Designing a nanobody against a Lactococcus lactis DUF7339 family protein

A tryptophan flanked by nonpolar side chains and an arginine marks this helical site on a DUF7339 family protein from Lactococcus lactis. All structures and binding outcomes here are computed predictions, not laboratory measurements.

Target sequence: MTPTEFWMKLEIELANDNMTVAHFLRDIKSKGVTTNIWPYRASKDYPPVSLLKIVDKYFTEDEIYEICKLADRTDHENFALTLHPSKECIDRQRMRRRIKRNIN

Starting nanobody: QVQLVESGGGSVQAGGSLRLSCAASGYTYSIAAMAWFRQAPGKGDERVAVIYTMLGITNYADSVKGRFTISQDNAKNTVYLQMNSLKPEDTALYYCASYVSSGPYTIKKNWGQGTQVTVSS

Backbone model:
Amino acid sequence: MTPTEFWMKLEIELANDNMTVAHFLRDIKSKGVTTNIWPYRASKDYPPVSLLKIVDKYFTEDEIYEICKLADRTDHENFALTLHPSKECIDRQRMRRRIKRNIN
Amino acid sequence: QVQLVESGGGSVQAGGSLRLSCAASGYTYSIAAMAWFRQAPGKGDERVAVIYTMLGITNYADSVKGRFTISQDNAKNTVYLQMNSLKPEDTALYYCASYVSSGPYTIKKNWGQGTQVTVSS
């Protein structure tokens, strides 16, 4: 799932729940999510993990896993491992930890 | 104003098949998705299948995976639900929904009136 596909599907799912995007943004802010997601939506960028944790009910585990895999960032990889532990995710995490230790 | 007309409901024995149709008209913007819902007696609504028209993605409720198939004829703006291997627990009022884009960040959901499906043992 690409970032563009993520944002289109999220808006459809919000409409299914009788929510506008403005309503949703107020709702997550009242629940303590301080990340401003508007720039990510406007640029159709990879969503932050803080958003993925809130909206994971709207997506399959495979859809969330795939968008995290495409983002190729440490926090996205850690989140993907909690949803769908795979040898590839585990091995990539081990490699990153080895490189970080060796540099320091 | 979007109008949704369902057809193809009826009674069938367990193990049988039915095909539902939903025709959409009266919209002025693009259809982003179409879906089938069902409401069984004494239960809340369940979205059994959805097709995200511009994404080419379909999703199914776990209760119907492998048995139901959603498809779409874009030329007619009609969505179908092929229901195979029907079970008595599939008995419900089936209705379609459309998700129509009406501007940036705005999608509106519209409902059909529904068609009854009854599956007897």

Residues are numbered sequentially along each chain, not by an antibody scheme. That tryptophan is the target's W38, which the binder's Y105 touches. Nearby, the binder's A32, A33, Y52, Y99 and I107 surround the target's I12, while framework R47 forms a salt bridge with the target's E13. The starting nanobody is the first working design.

1. Does Y99W weaken predicted binding? Yes, severely. In CDR3, Y99 rests against the target's I12 and N16 and hydrogen-bonds to N16. Tryptophan is bulkier and lacks the hydroxyl, so it may fit neither the space nor the bond. The variant has no reliable docked structure and is dropped.

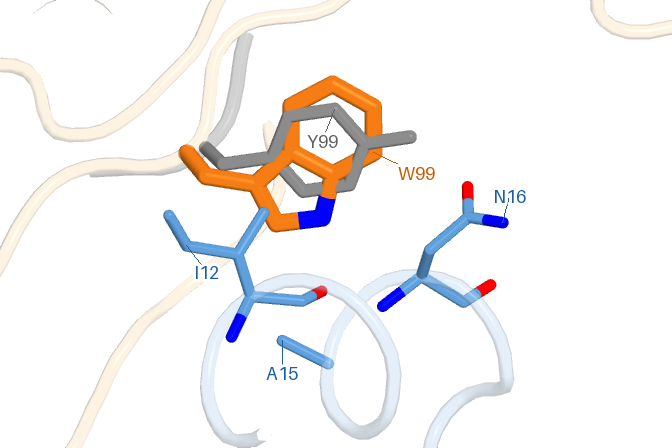
Y99W beside target I12, A15 and N16, with the old side chain gray, the new one orange and target residues blue. These views use one predicted model apiece and draw its polar contacts as dashes; the text counts only contacts that most of the models share.

2. Is the Y52F, Y99G variant predicted to bind more strongly? No, far more weakly. Y52 in CDR2 lies against the target's K9 and I12 and hydrogen-bonds to E13. Phenylalanine removes its hydroxyl, while glycine removes the whole side chain at 99. No convincing complex emerges, and either loss could be responsible.

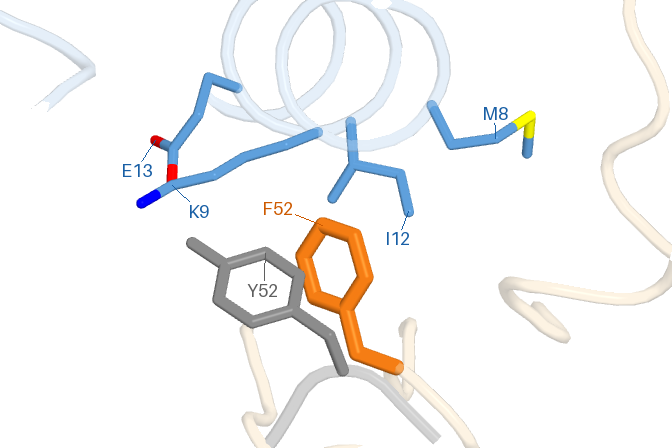
Y52F beside target M8, K9, I12 and E13.

3. Does the Y99F, K109T variant weaken or strengthen the modelled association? It weakens it greatly. Both original CDR3 residues hydrogen-bond to the target's N16, K109 through that residue's backbone. Phenylalanine lacks the hydroxyl and threonine lacks lysine's reach, so the pair may release this end of the interface. The variant cannot be placed with confidence.

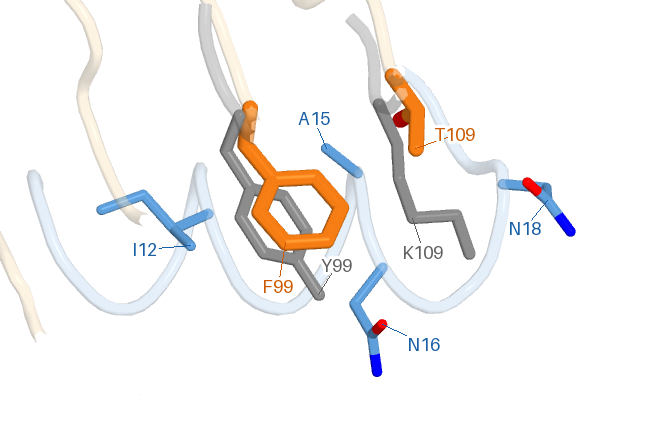
Y99F and K109T, overlaid on the earlier pose, near target I12, A15, N16 and N18.

4. Does the N59D, Y105Q, K109Y variant enhance predicted binding? No, it sharply reduces it. The substitutions alter CDR2's hydrogen-bond partner for the target's K9, remove the ring against its W38 and R41, and replace the lysine at its N16. Without a dependable complex, their effects cannot be separated.

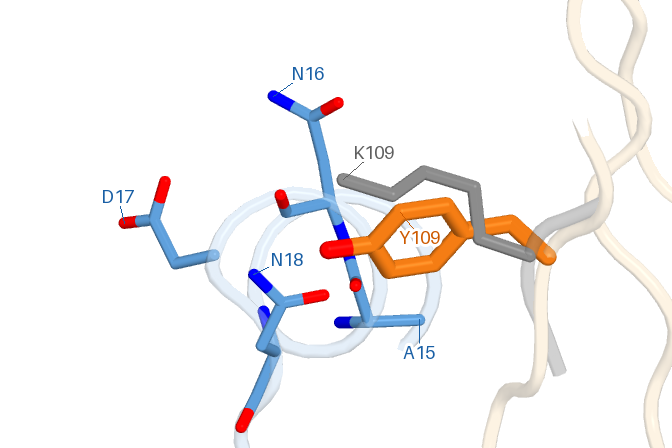
K109Y, overlaid on the earlier pose, near target A15, N16, D17 and N18.

5. Is the effect of I57R with Y105F on predicted affinity positive, negative or null? Positive. In CDR2, I57 only grazes the target's M1 and E63, whereas R57 forms salt bridges with its E5 and E63. F105 keeps the target's W38 and R41, gains W7, E11, L14, V21 and F24, and hydrogen-bonds to E11 through its backbone. Shedding the hydroxyl probably lets the ring sink into this largely nonpolar pocket. The binder's P104 also meets the target's R41, while binder N59 loses its bond to target K9. Either substitution may contribute, and both enter the working design.

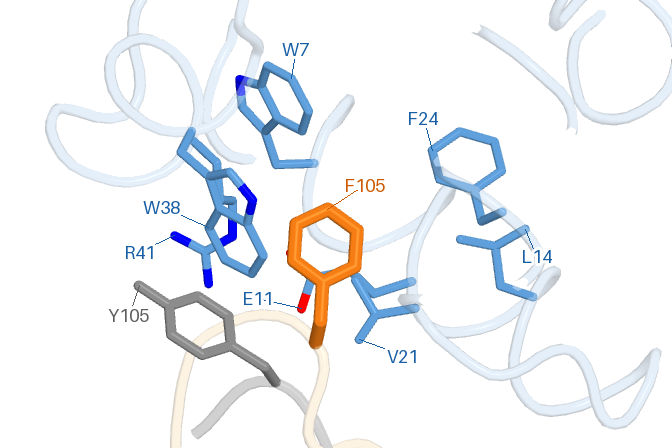
Y105F among target W7, E11, L14, V21, F24, W38 and R41.

6. Do P104L, F105Y and I107V together weaken modelled binding? Yes, they do. L104 loses proline's contact with the target's R41, while V107 still touches its E11, I12 and A15. Y105 retreats to the target's W38 and R41, supporting the idea that the pocket disfavors a hydroxyl, though the substitution is not isolated. The binder's R57 also trades target E5 for E66. The working design stands.

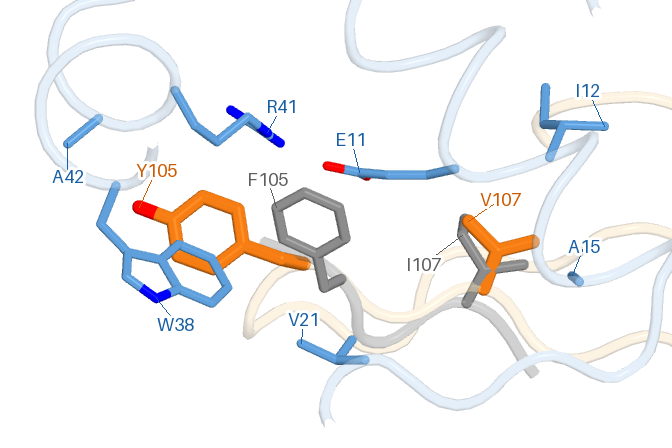
F105Y and I107V near target E11, I12, A15, V21, W38, R41 and A42.

7. Is the L55I variant a stronger binder in the model? No, it binds about as well. Both side chains at this CDR2 position lean on the target's E5, so moving the branch point apparently changes little. Leucine stays.

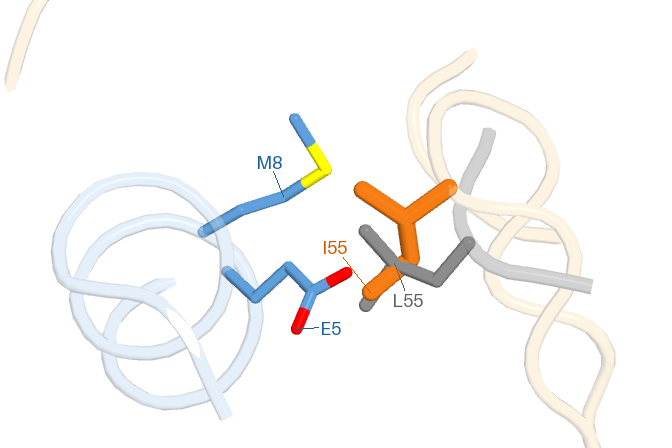
L55I beside target E5 and M8.

8. Does the L55H, P104D, K109H variant weaken or strengthen the predicted association? It weakens it drastically, leaving no trustworthy pose. The original residues touch the target's E5, R41 and N16 backbone, respectively. Aspartate could in principle pair with the arginine, but losing proline's rigidity or lysine's reach may cost more.

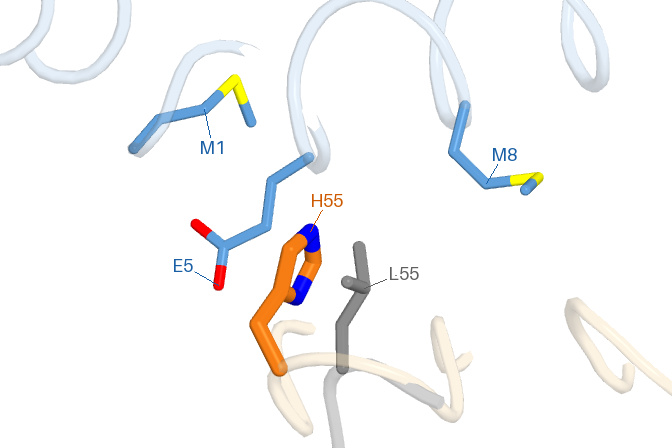
L55H near target M1, E5 and M8.

9. Does the M54E, Y99W, F105Y variant enhance computed binding? No, binding falls steeply and the pose is uncertain. Glutamate puts a charge where CDR2 meets the target's nonpolar M8, and tyrosine returns a hydroxyl to the pocket. Y99W was already damaging alone, so this says little about M54E.

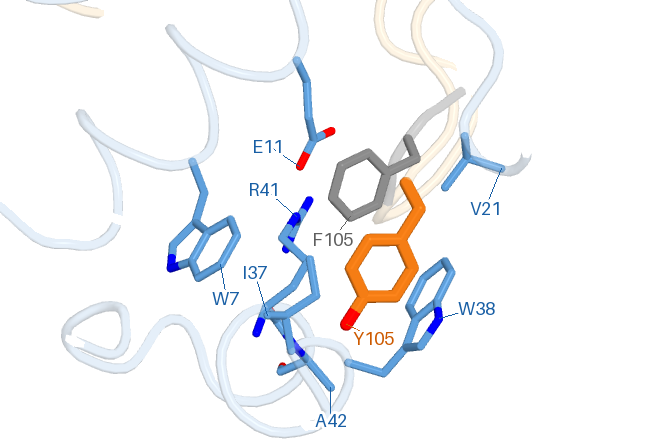
F105Y, overlaid on the earlier pose, near target W7, E11, V21, I37, W38, R41 and A42.

10. What effect does K109P have on predicted affinity? A negative one. Proline cannot donate lysine's hydrogen bond to the target's N16 backbone, and it makes no lasting target contact. It may also distort CDR3, since the binder's F105 loses touch with the target's F24. Lysine stays.

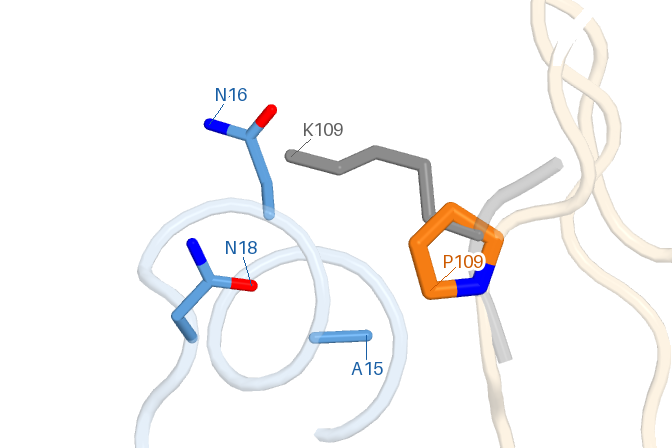
K109P near target A15, N16 and N18.

11. Do Y52K, L55I and Y99F weaken predicted binding? Yes, greatly, and no reliable complex forms. L55I was neutral alone, which points toward the tyrosines flanking the target's I12. Lysine might reach the target's E13 but offers no ring, and phenylalanine has no hydroxyl for its N16.

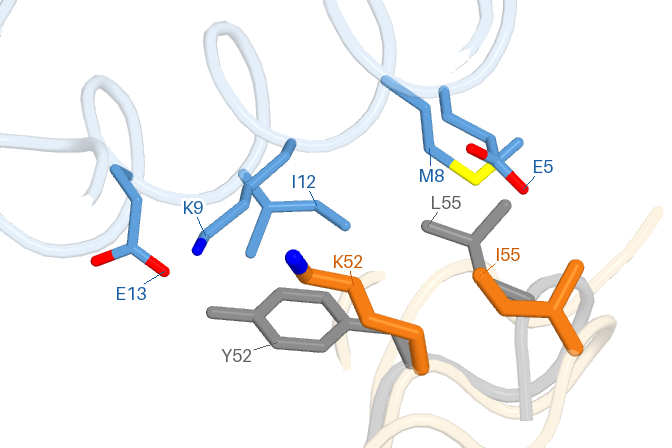
Y52K and L55I, overlaid on the earlier pose, near target E5, M8, K9, I12 and E13.

12. Is the L55N variant expected to be a stronger binder? Yes, stronger. Asparagine touches the target's E5 just as leucine did, but its neighbors shift: the binder's M54 gains the target's T4 and E5, and binder R57 switches its salt bridge from target E5 to E66. A small polar residue may suit this acidic edge and let CDR2 settle. N55 joins the working design.

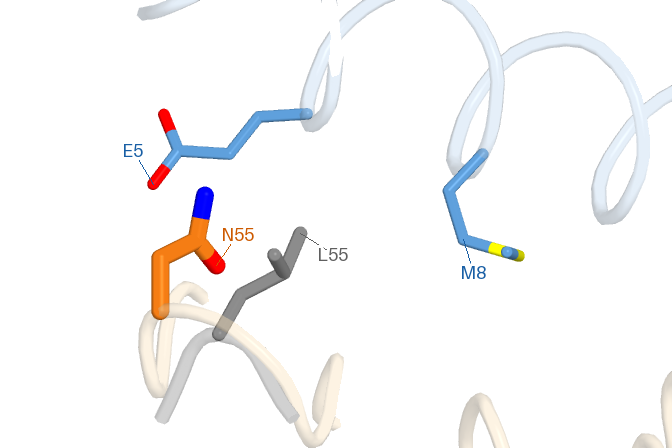
L55N beside target E5 and M8.

13. Does P104M weaken or strengthen the modelled association? It does neither. Methionine keeps the target's R41 and adds its W38 and A42, while the binder's K109 gains target A15. The extra contact brings no evident benefit, perhaps because it is offset by a more flexible loop. Proline stays.

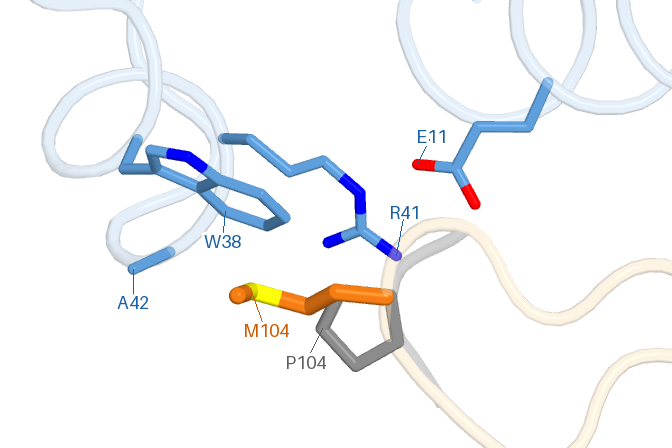
P104M near target E11, W38, R41 and A42.

14. Does the T53V, S102V, K109R variant enhance predicted binding? Yes, it does. Positions 53 in CDR2 and 102 in CDR3 have no consistent target contact before or after. K109, which by now touches the target's N16 and hydrogen-bonds to its N18, gives way to an arginine that keeps only the N18 bond. The contacts do not explain the gain. All three substitutions are carried forward.

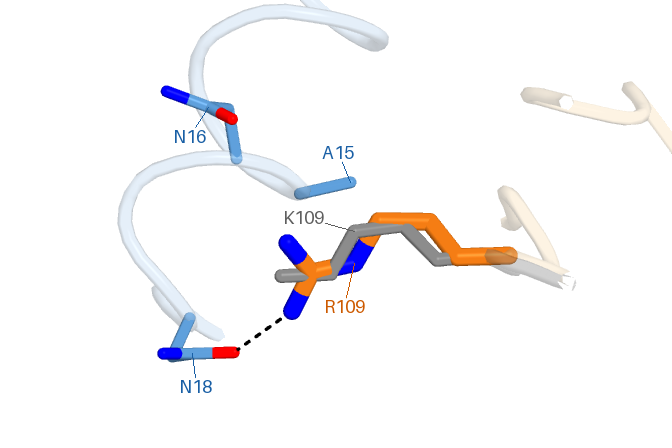
K109R near target A15, N16 and N18.

15. Is the combined effect of Y52R, Y99A and S101I on computed affinity positive, negative or null? Strongly negative, with no credible pose. Both tyrosine rings around the target's I12 disappear, and a bulkier residue replaces the CDR3 serine against its M8. Losing the rings is a plausible cause, though crowding could contribute.

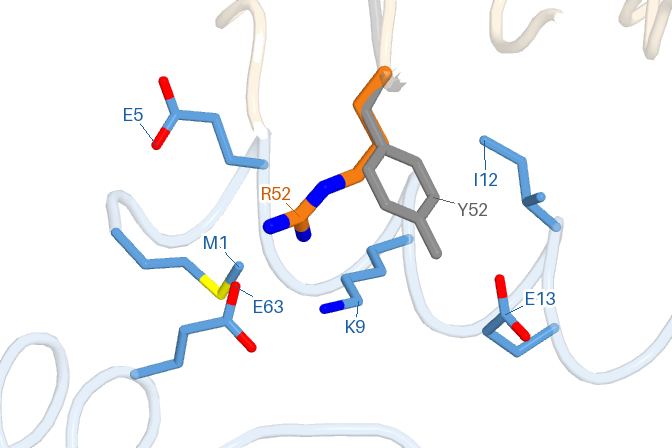
Y52R, overlaid on the earlier pose, near target M1, E5, K9, I12, E13 and E63.

16. Does F105V weaken predicted binding? Yes, it does. Valine keeps the target's E11 and R41 but loses W7, L14, V21, W38 and the backbone hydrogen bond. The binder's S101 and P104 also lose contact, and new bonds from its R109 to target N16 do not compensate. Valine is nonpolar but apparently too short to fill the pocket, so phenylalanine stays.

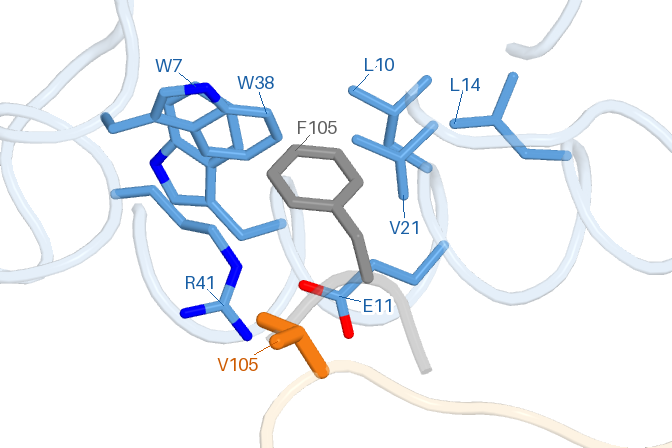
F105V among target W7, L10, E11, L14, V21, W38 and R41.

The best design overall is variant 14, carrying T53V, L55N, I57R, S102V, Y105F and K109R. It has a confidently modelled interface and is predicted to bind far better than the starting nanobody.

Final sequence: QVQLVESGGGSVQAGGSLRLSCAASGYTYSIAAMAWFRQAPGKGDERVAVIYVMNGRTNYADSVKGRFTISQDNAKNTVYLQMNSLKPEDTALYYCASYVSVGPFTIKRNWGQGTQVTVSS

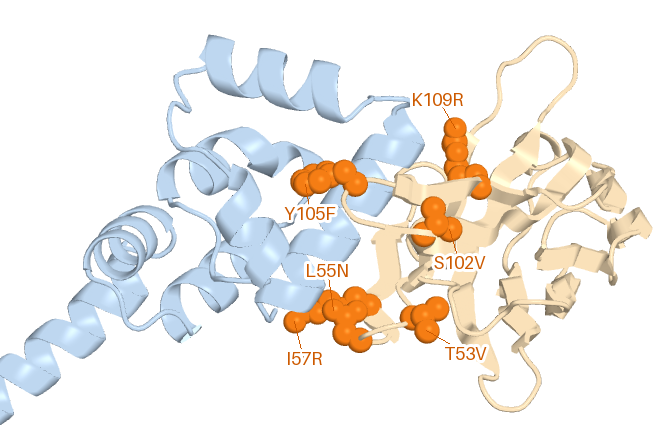
The final complex, with the target pale blue, the binder pale orange and side chains that differ from the start as orange spheres.

The predictions favor phenylalanine at binder position 105, filling the pocket lined by the target's W7, L14, V21 and W38. They also favor keeping the binder's Y52 and Y99, which cover the target's I12 and hydrogen-bond to its E13 and N16. Every variant that replaces Y99 fares far worse, although only tryptophan is tried alone and Y52 is never changed by itself.

Around this core, the modelled interface suits arginine at binder position 57 facing the target's E63 and E66, asparagine at 55 beside its E5, and a long hydrogen-bond donor, lysine or arginine, at 109 near its N16 and N18. The binder's M54 and I107 supply nonpolar packing, and its R47 pairs with the target's E13. The predictions argue against a hydroxyl or a short side chain at 105, proline at 109 and loss of the tyrosines, and extra contact at 104 earns nothing by itself.